# Reading the interface between a minibinder and a phosphate-binding protein

The target is the substrate-binding protein of a phosphate ABC transporter from Alteromonadaceae, possibly a single domain of it. Its site is made of helices and adjoining loops, faced by two helices of a 63-residue minibinder. Every structure and outcome here is computed, and none comes from a binding experiment.

Target sequence: MLQLTLLKTMILMGGLSFTTLAISSELVLVVHKDNPTSMLSRSQVIDLYMGKYVAFPDGSKAVPVDIENDLVIRTKFYDSLVGMSLARVNAYWSKVKFSGRARPPTQQKDEKAILAFVKQTENAIAYIHESSVTDDVKVVYRFYE

Starting binder: DDRAARIAAVERIYVALYKAIFRAQVDVLERSPGSPDGDALFDRLYDMDDELHRAKEAWYRSQ

Predicted structure:
């Protein structure tokens, strides 16, 4: 009786420790599950998100997506991708957009809106937490490789 | 395999160059806000980045 209660307590505490270690997941880039792109390199993701070449490797036009309402995710993404703060990324785009050279990524409110948009848009690419991946999307890039 | 290692090494170089160009572009905006000379330098850096992209694509096709 007492030994079984201690075992249940150890399993519960062990489970809590495991779940707390998995709170934060890395960001991944996803496309529609039927998009023919299987993987991208970091330089190709930079090309898409910094407006240098906004197309998939097969030459089809891409629609890169930014997150609007989660500054934590957006900050992490641009720091990981190009080592820049959001303020500096916004300054870059203000100048590039004004000159007419390129358009910044399309904004979606949150990960739920991103997943819905990617599901409806075969040429979309977006970043989300790996833990948010569903069967409707396909991972094409992982930052921790 | 040697090909995969070569591609990964060159990829790291292109990423470092892209980041350096983006940093320089924003440094120009911060140091020379609204100046015609600053704007011209920003645009030249943008054109260098486009040339880097083309060179990268040509190199990858040759592998």
């Amino acid at each position: 009786m007492l030994q079984l209660t201690l075992l249940k307590t150890m399993i519960l505490m062990g489970g809590l420790s495991f779940t707390t270690l998995a709170i934060s997941s890395e960001l991944v880039l996803v496309v529609h599950k039927d998009n023919p792109t299987s993987m991208l390199s970091r330089s190709q993701v930079i090309d898409l998100y910094m407006g240098k070449y906004v197309a998939f490797p097969d030459g089809s036009k891409a629609v890169p997506v930014d997150i609007e309402n989660d500054l934590v995710i957006r900050t992490k993404f641009y720091d990981s991708l190009v080592g820049m703060s959001l303020a500096r990324v916004n300054a870059y785009w203000s100048k590039v957009k004004f000159s007419g050279r390129a358009r910044p990524p399309t904004q979606q409110k949150d990960e739920k809106a991103i997943l819905a948009f990617v599901k409806q848009t075969e040429n979309a690419i977006a970043y989300i937490h790996e833990s948010s991946v569903t069967d409707d999307v396909k991972v094409v890039y992982r930052f921790y490789e | 395999d040697d090909r995969a290692a070569r591609i990964a090494a060159v990829e790291r170089i292109y990423v470092a160059l892209y980041k350096a160009i983006f940093r320089a572009q924003v440094d120009v905006l911060e140091r020379s806000p609204g100046s015609p000379d600053g704007d011209a330098l920003f645009d030249r850096l943008y054109d260098m980045d486009d040339e880097l992209h083309r060179a990268k694509e040509a190199w990858y096709r040759s592998q």

Each candidate changes a binder residue in the incumbent, the best design so far, and is compared with that design.

## Around target Ser43 and Val82

Problem: Binder Glu11 hydrogen-bonds to target Ser43 and to the backbone of Arg42 and Ser43. What does p.Glu11Lys do?

Solution: The calculation strongly disfavors it, and no reliable binding arrangement emerges. Lysine probably cannot replace glutamate as a hydrogen-bond acceptor, and it brings positive charge near target Arg42.

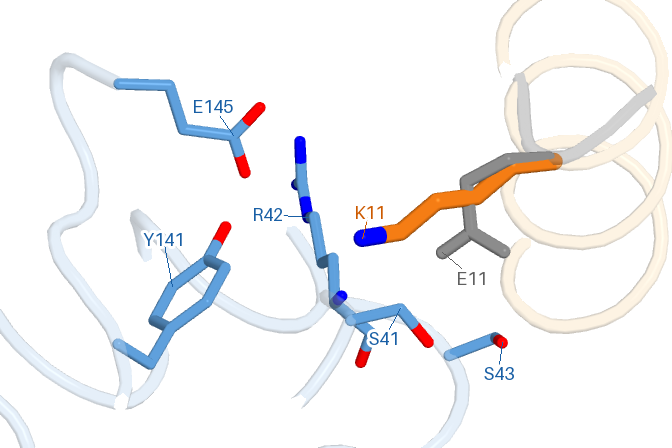
Here p.Glu11Lys is overlaid on the incumbent's pose, with the old side chain gray, the new one orange, and target residues including Ser41, Arg42 and Ser43 blue. Here and below, any dashes link polar atoms that lie close in one sampled model; the text counts only contacts that most of the models share.

Problem: Binder Lys56 hydrogen-bonds to target Ser43 and forms a salt bridge with target Asp47. How does p.Lys56Ser fare?

Solution: It is far less likely to bind, by the model. Its placement is uncertain, perhaps because short, neutral serine cannot supply the bridge.

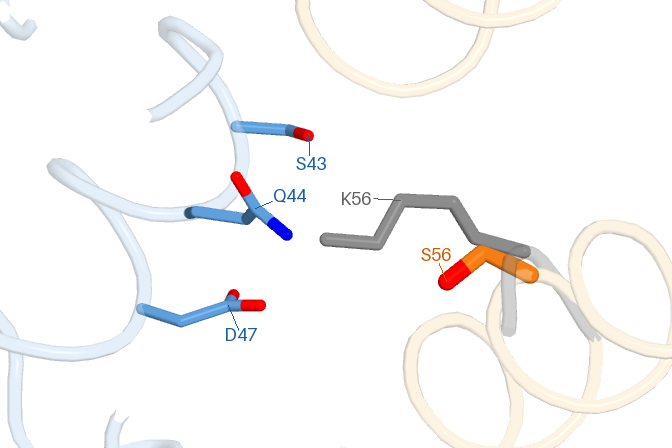
The change p.Lys56Ser beside target Ser43, Gln44 and Asp47.

Problem: Binder Phe22 rests against target Ile46, Met50, Lys52, Val82 and Tyr92. What follows from p.Phe22Leu?

Solution: It is predicted to be tolerated, and the incumbent stays. Leucine meets target Met50, Val82, Met84 and Tyr92, while binder Tyr18 loses its hydrogen bond to target Asp47. A smaller hydrophobic group apparently suffices.

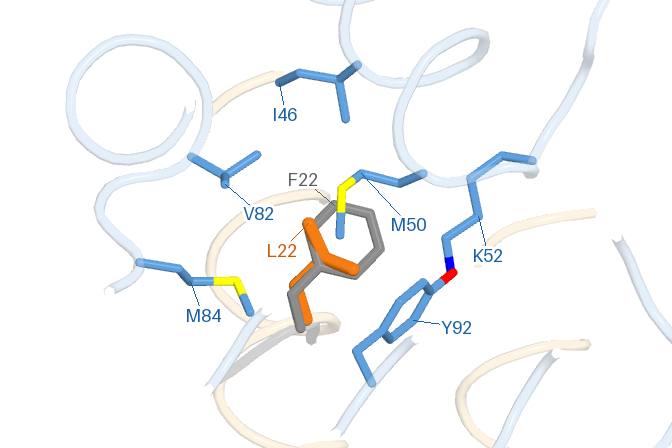
The change p.Phe22Leu among target Met50, Val82, Met84 and Tyr92.

Problem: Binder Val15 nestles against target Arg42, Ser43 and Ile46. What happens with p.Val15Arg?

Solution: The modelled interface deteriorates sharply, leaving no dependable pose. Arginine may crowd this spot and repel target Arg42.

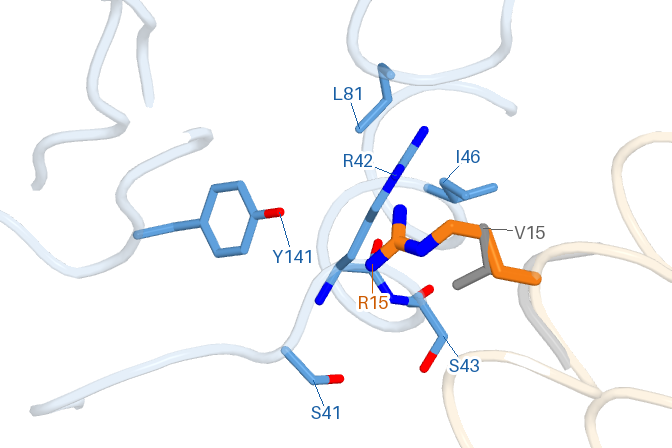
The change p.Val15Arg overlaid on the incumbent's pose near target Arg42, Ser43 and Ile46.

Problem: Binder Lys19 touches target Val82 and lies near the similarly charged Arg42. How does p.Lys19Ile compare?

Solution: The predicted effect is neutral, so lysine remains. Isoleucine still touches target Val82, and the lack of a gain suggests that the repulsion costs little.

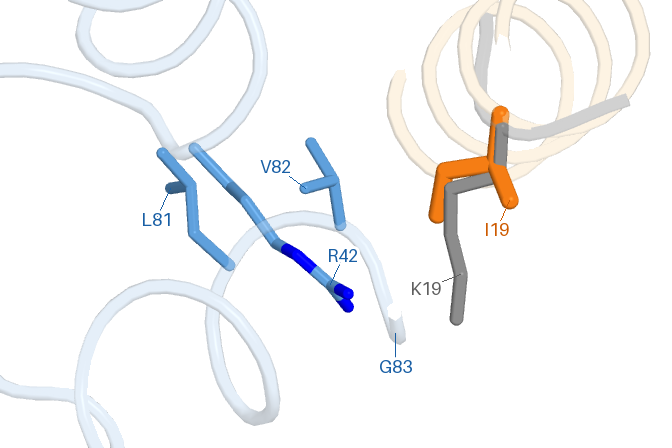
The change p.Lys19Ile near target Arg42 and Val82.

Problem: Binder Tyr18 lies against target Ser43 and Ile46 and hydrogen-bonds to target Asp47. What is the effect of p.Tyr18Phe?

Solution: The calculation favors it, and it becomes the incumbent. Phenylalanine contacts target Ile46, Met50 and Val82, while binder Tyr14 gains contact with target Ser43 and takes over the Asp47 hydrogen bond. Binder Glu11, Arg23 and Val26 lose some contacts. Removing the hydroxyl plausibly lets the ring settle into the nonpolar patch.

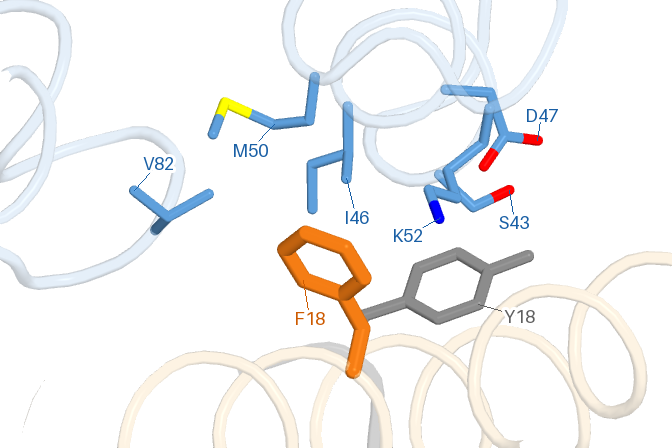
The change p.Tyr18Phe among target Ile46, Asp47, Met50 and Val82.

## Charged and polar borders

Problem: Binder Asp27 forms a salt bridge with target Arg88. What comes of p.Asp27Glu?

Solution: Binding is about as likely, by the model, and aspartate stays. Glutamate only grazes target Arg88, so this bridge seems dispensable.

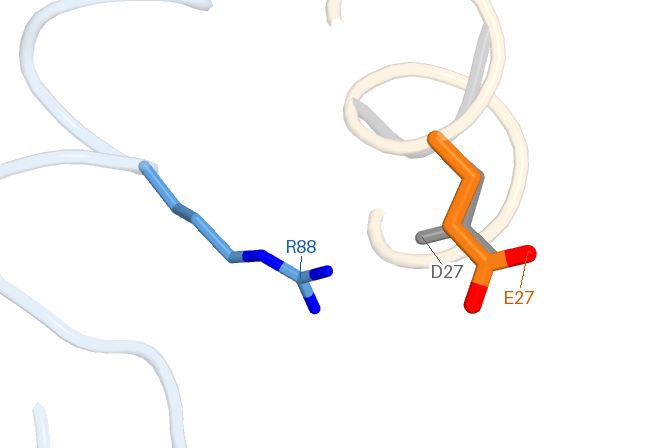
The change p.Asp27Glu beside target Arg88.

Problem: Binder Tyr46 leans on target Lys52, Val96 and Arg101. How does p.Tyr46Leu fare?

Solution: It is predicted to be tolerated, without displacing the incumbent. Leucine keeps only the Arg101 contact, and binder Asp50 switches its salt bridge from target Lys52 to Arg101. The ring appears optional.

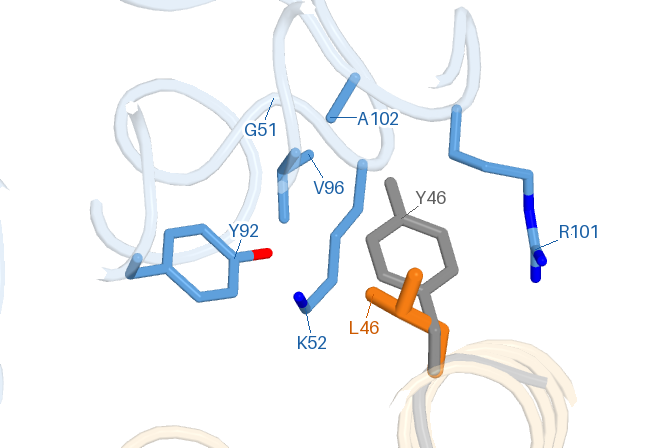
The change p.Tyr46Leu near target Lys52, Val96 and Arg101.

Problem: Binder Lys56 still engages target Ser43 and Asp47. What does p.Lys56Glu do?

Solution: The predicted effect is strongly negative. The binder cannot be placed with confidence, probably because attraction to target Asp47 turns into repulsion.

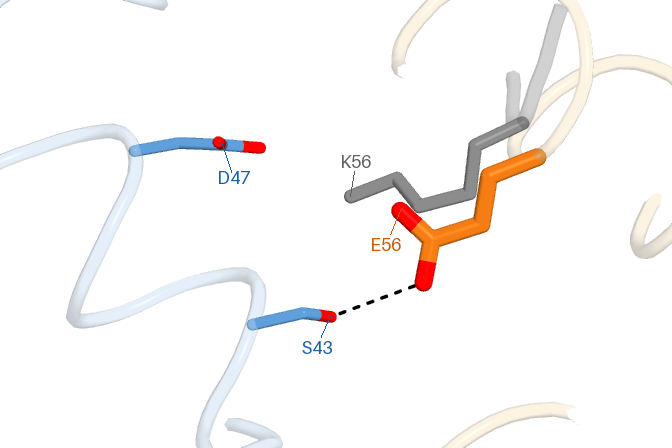
The change p.Lys56Glu with target Ser43 and Asp47.

Problem: Binder Asp39 pairs its charge with target Lys95. What follows from p.Asp39Asn?

Solution: The modelled interface holds steady, and the change is not kept. Asparagine hydrogen-bonds to the same lysine, apparently an adequate substitute for the salt bridge.

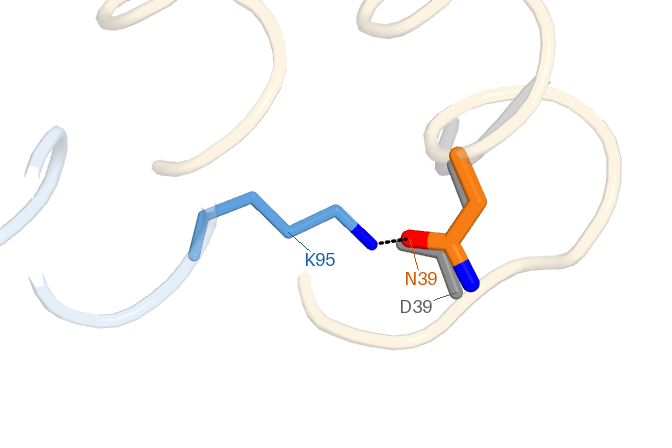
The change p.Asp39Asn beside target Lys95.

Problem: Binder Glu11 now hydrogen-bonds to target Ser41 and Ser43, including the latter's backbone. How does p.Glu11Asp compare?

Solution: The calculation has no clear preference, so glutamate remains. Aspartate preserves these bonds, suggesting that the carboxylate matters more than side-chain length.

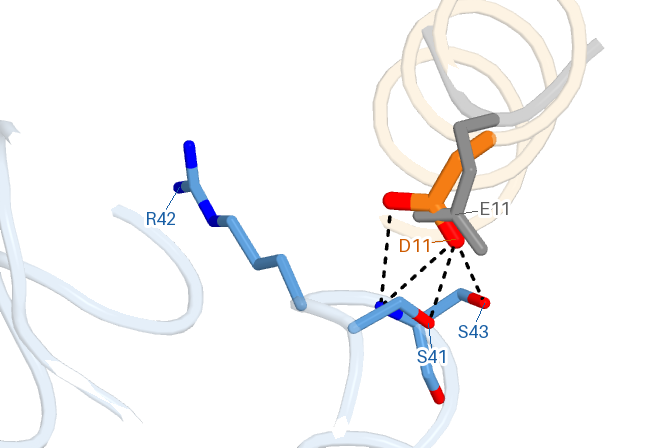
The change p.Glu11Asp near target Ser41, Arg42 and Ser43.

Problem: With binder Tyr46 against target Lys52, Val96 and Arg101, what is the effect of p.Tyr46Asp?

Solution: It is predicted to be damaging. Aspartate forms salt bridges with target Lys52 and Arg101, but binder Asp50 loses its bridge to Lys52. Since leucine is tolerated, nonpolar bulk may be worth more here than added charge.

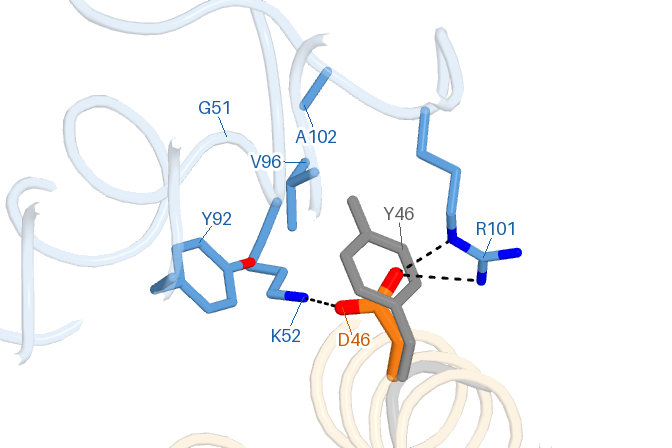
The change p.Tyr46Asp among target Lys52, Val96 and Arg101.

## Facing target Asp47

Problem: Binder Lys56 bonds with target Ser43 and Asp47. What happens with p.Lys56Leu?

Solution: The candidate is less likely to bind, by the model. Leucine makes no lasting target contact, and binder Glu11 trades its bond to target Ser41 for the Arg42 backbone. All the replacements point to a need for positive charge, though the contacts do not explain why serine costs more than leucine.

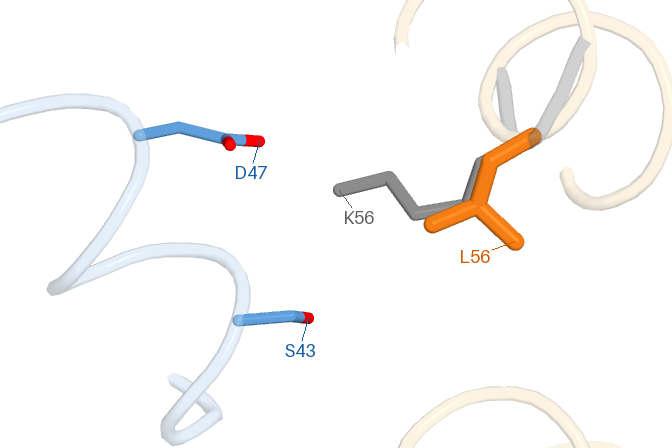
The change p.Lys56Leu with target Ser43 and Asp47.

Problem: Binder Tyr14 lies against target Ser43 and Asp47, hydrogen-bonding to the latter. What comes of p.Tyr14Thr?

Solution: The calculation disfavors it. Threonine merely brushes target Ser43, binder Phe18 loses target Met50 and Val82, and binder Phe22 exchanges target Val89 for Ile46. Tyrosine's reach may both supply the hydrogen bond and help position the neighboring rings.

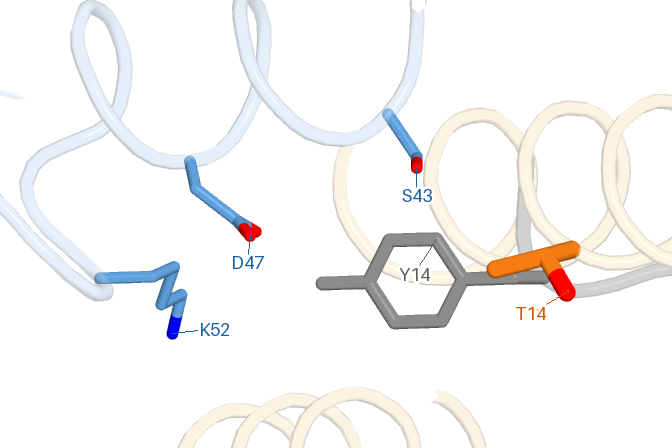
The change p.Tyr14Thr near target Ser43, Asp47 and Lys52.

## Beside target Arg101 and Lys52

Problem: Binder Asp43 makes a salt bridge with target Arg101. How does p.Asp43Glu fare?

Solution: The predicted effect is neutral, and the incumbent stands. Glutamate keeps the bridge and binder Asp50 also pairs with that arginine, so further pairing there seems to add little.

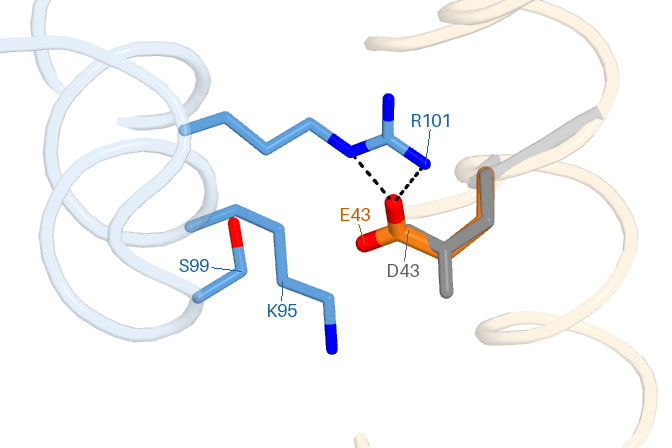
The change p.Asp43Glu near target Lys95, Ser99 and Arg101.

Problem: Binder Asp49 touches target Lys52 and forms a salt bridge with it. What does p.Asp49Ser do?

Solution: The modelled interface improves, and this candidate becomes the incumbent. Serine hydrogen-bonds to target Lys52, binder His53 gains contact with that lysine, and binder Gln25 meets target Tyr92. The smaller side chain may allow a closer fit.

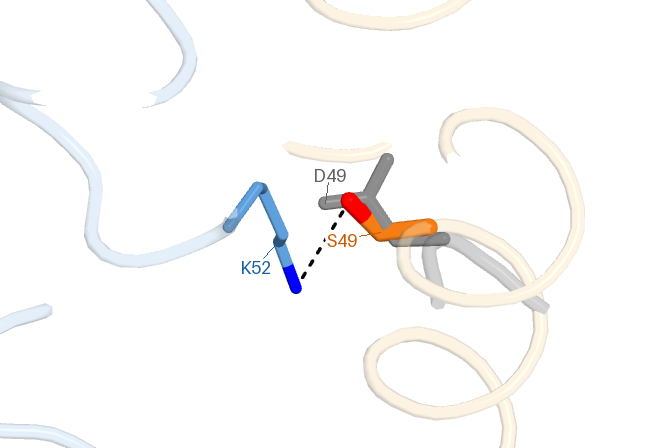
The change p.Asp49Ser beside target Lys52.

## The whole interface

The best design carries p.Tyr18Phe + p.Asp49Ser and is, by the model, far more likely to bind than the starting binder. Its interface is predicted with confidence.

Final binder: DDRAARIAAVERIYVALFKAIFRAQVDVLERSPGSPDGDALFDRLYDMSDELHRAKEAWYRSQ

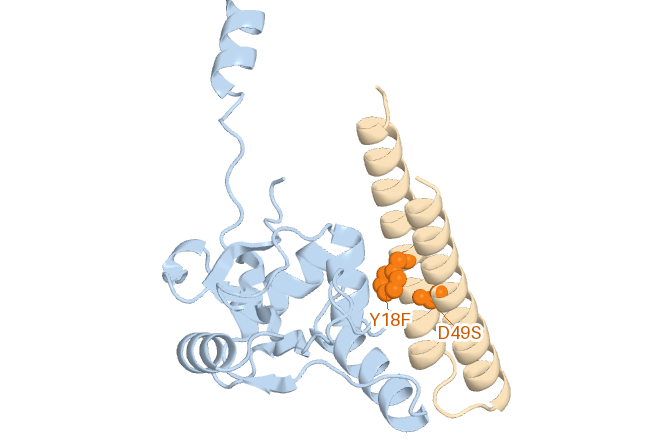
The final complex, with the target pale blue, the binder pale orange, and the side chains from p.Tyr18Phe + p.Asp49Ser as orange spheres.

The predictions favor a binder that grips target Ser41, Ser43 and Asp47 through a carboxylate at position 11, tyrosine at 14 and lysine at 56. Alongside these, they favor nonpolar groups over target Ile46, Met50, Val82 and Tyr92: compact valine at binder position 15, phenylalanine at 18, and phenylalanine or leucine at 22. Near target Lys52 and Arg101, they prefer tyrosine or leucine to aspartate at binder position 46, and serine to aspartate at 49.

Binder positions 27, 39 and 43 tolerate the conservative changes tried, and 19 accepts isoleucine. The predictions argue against positive charge at 11 or 15, shortening Tyr14 to threonine, and giving up the lysine at 56.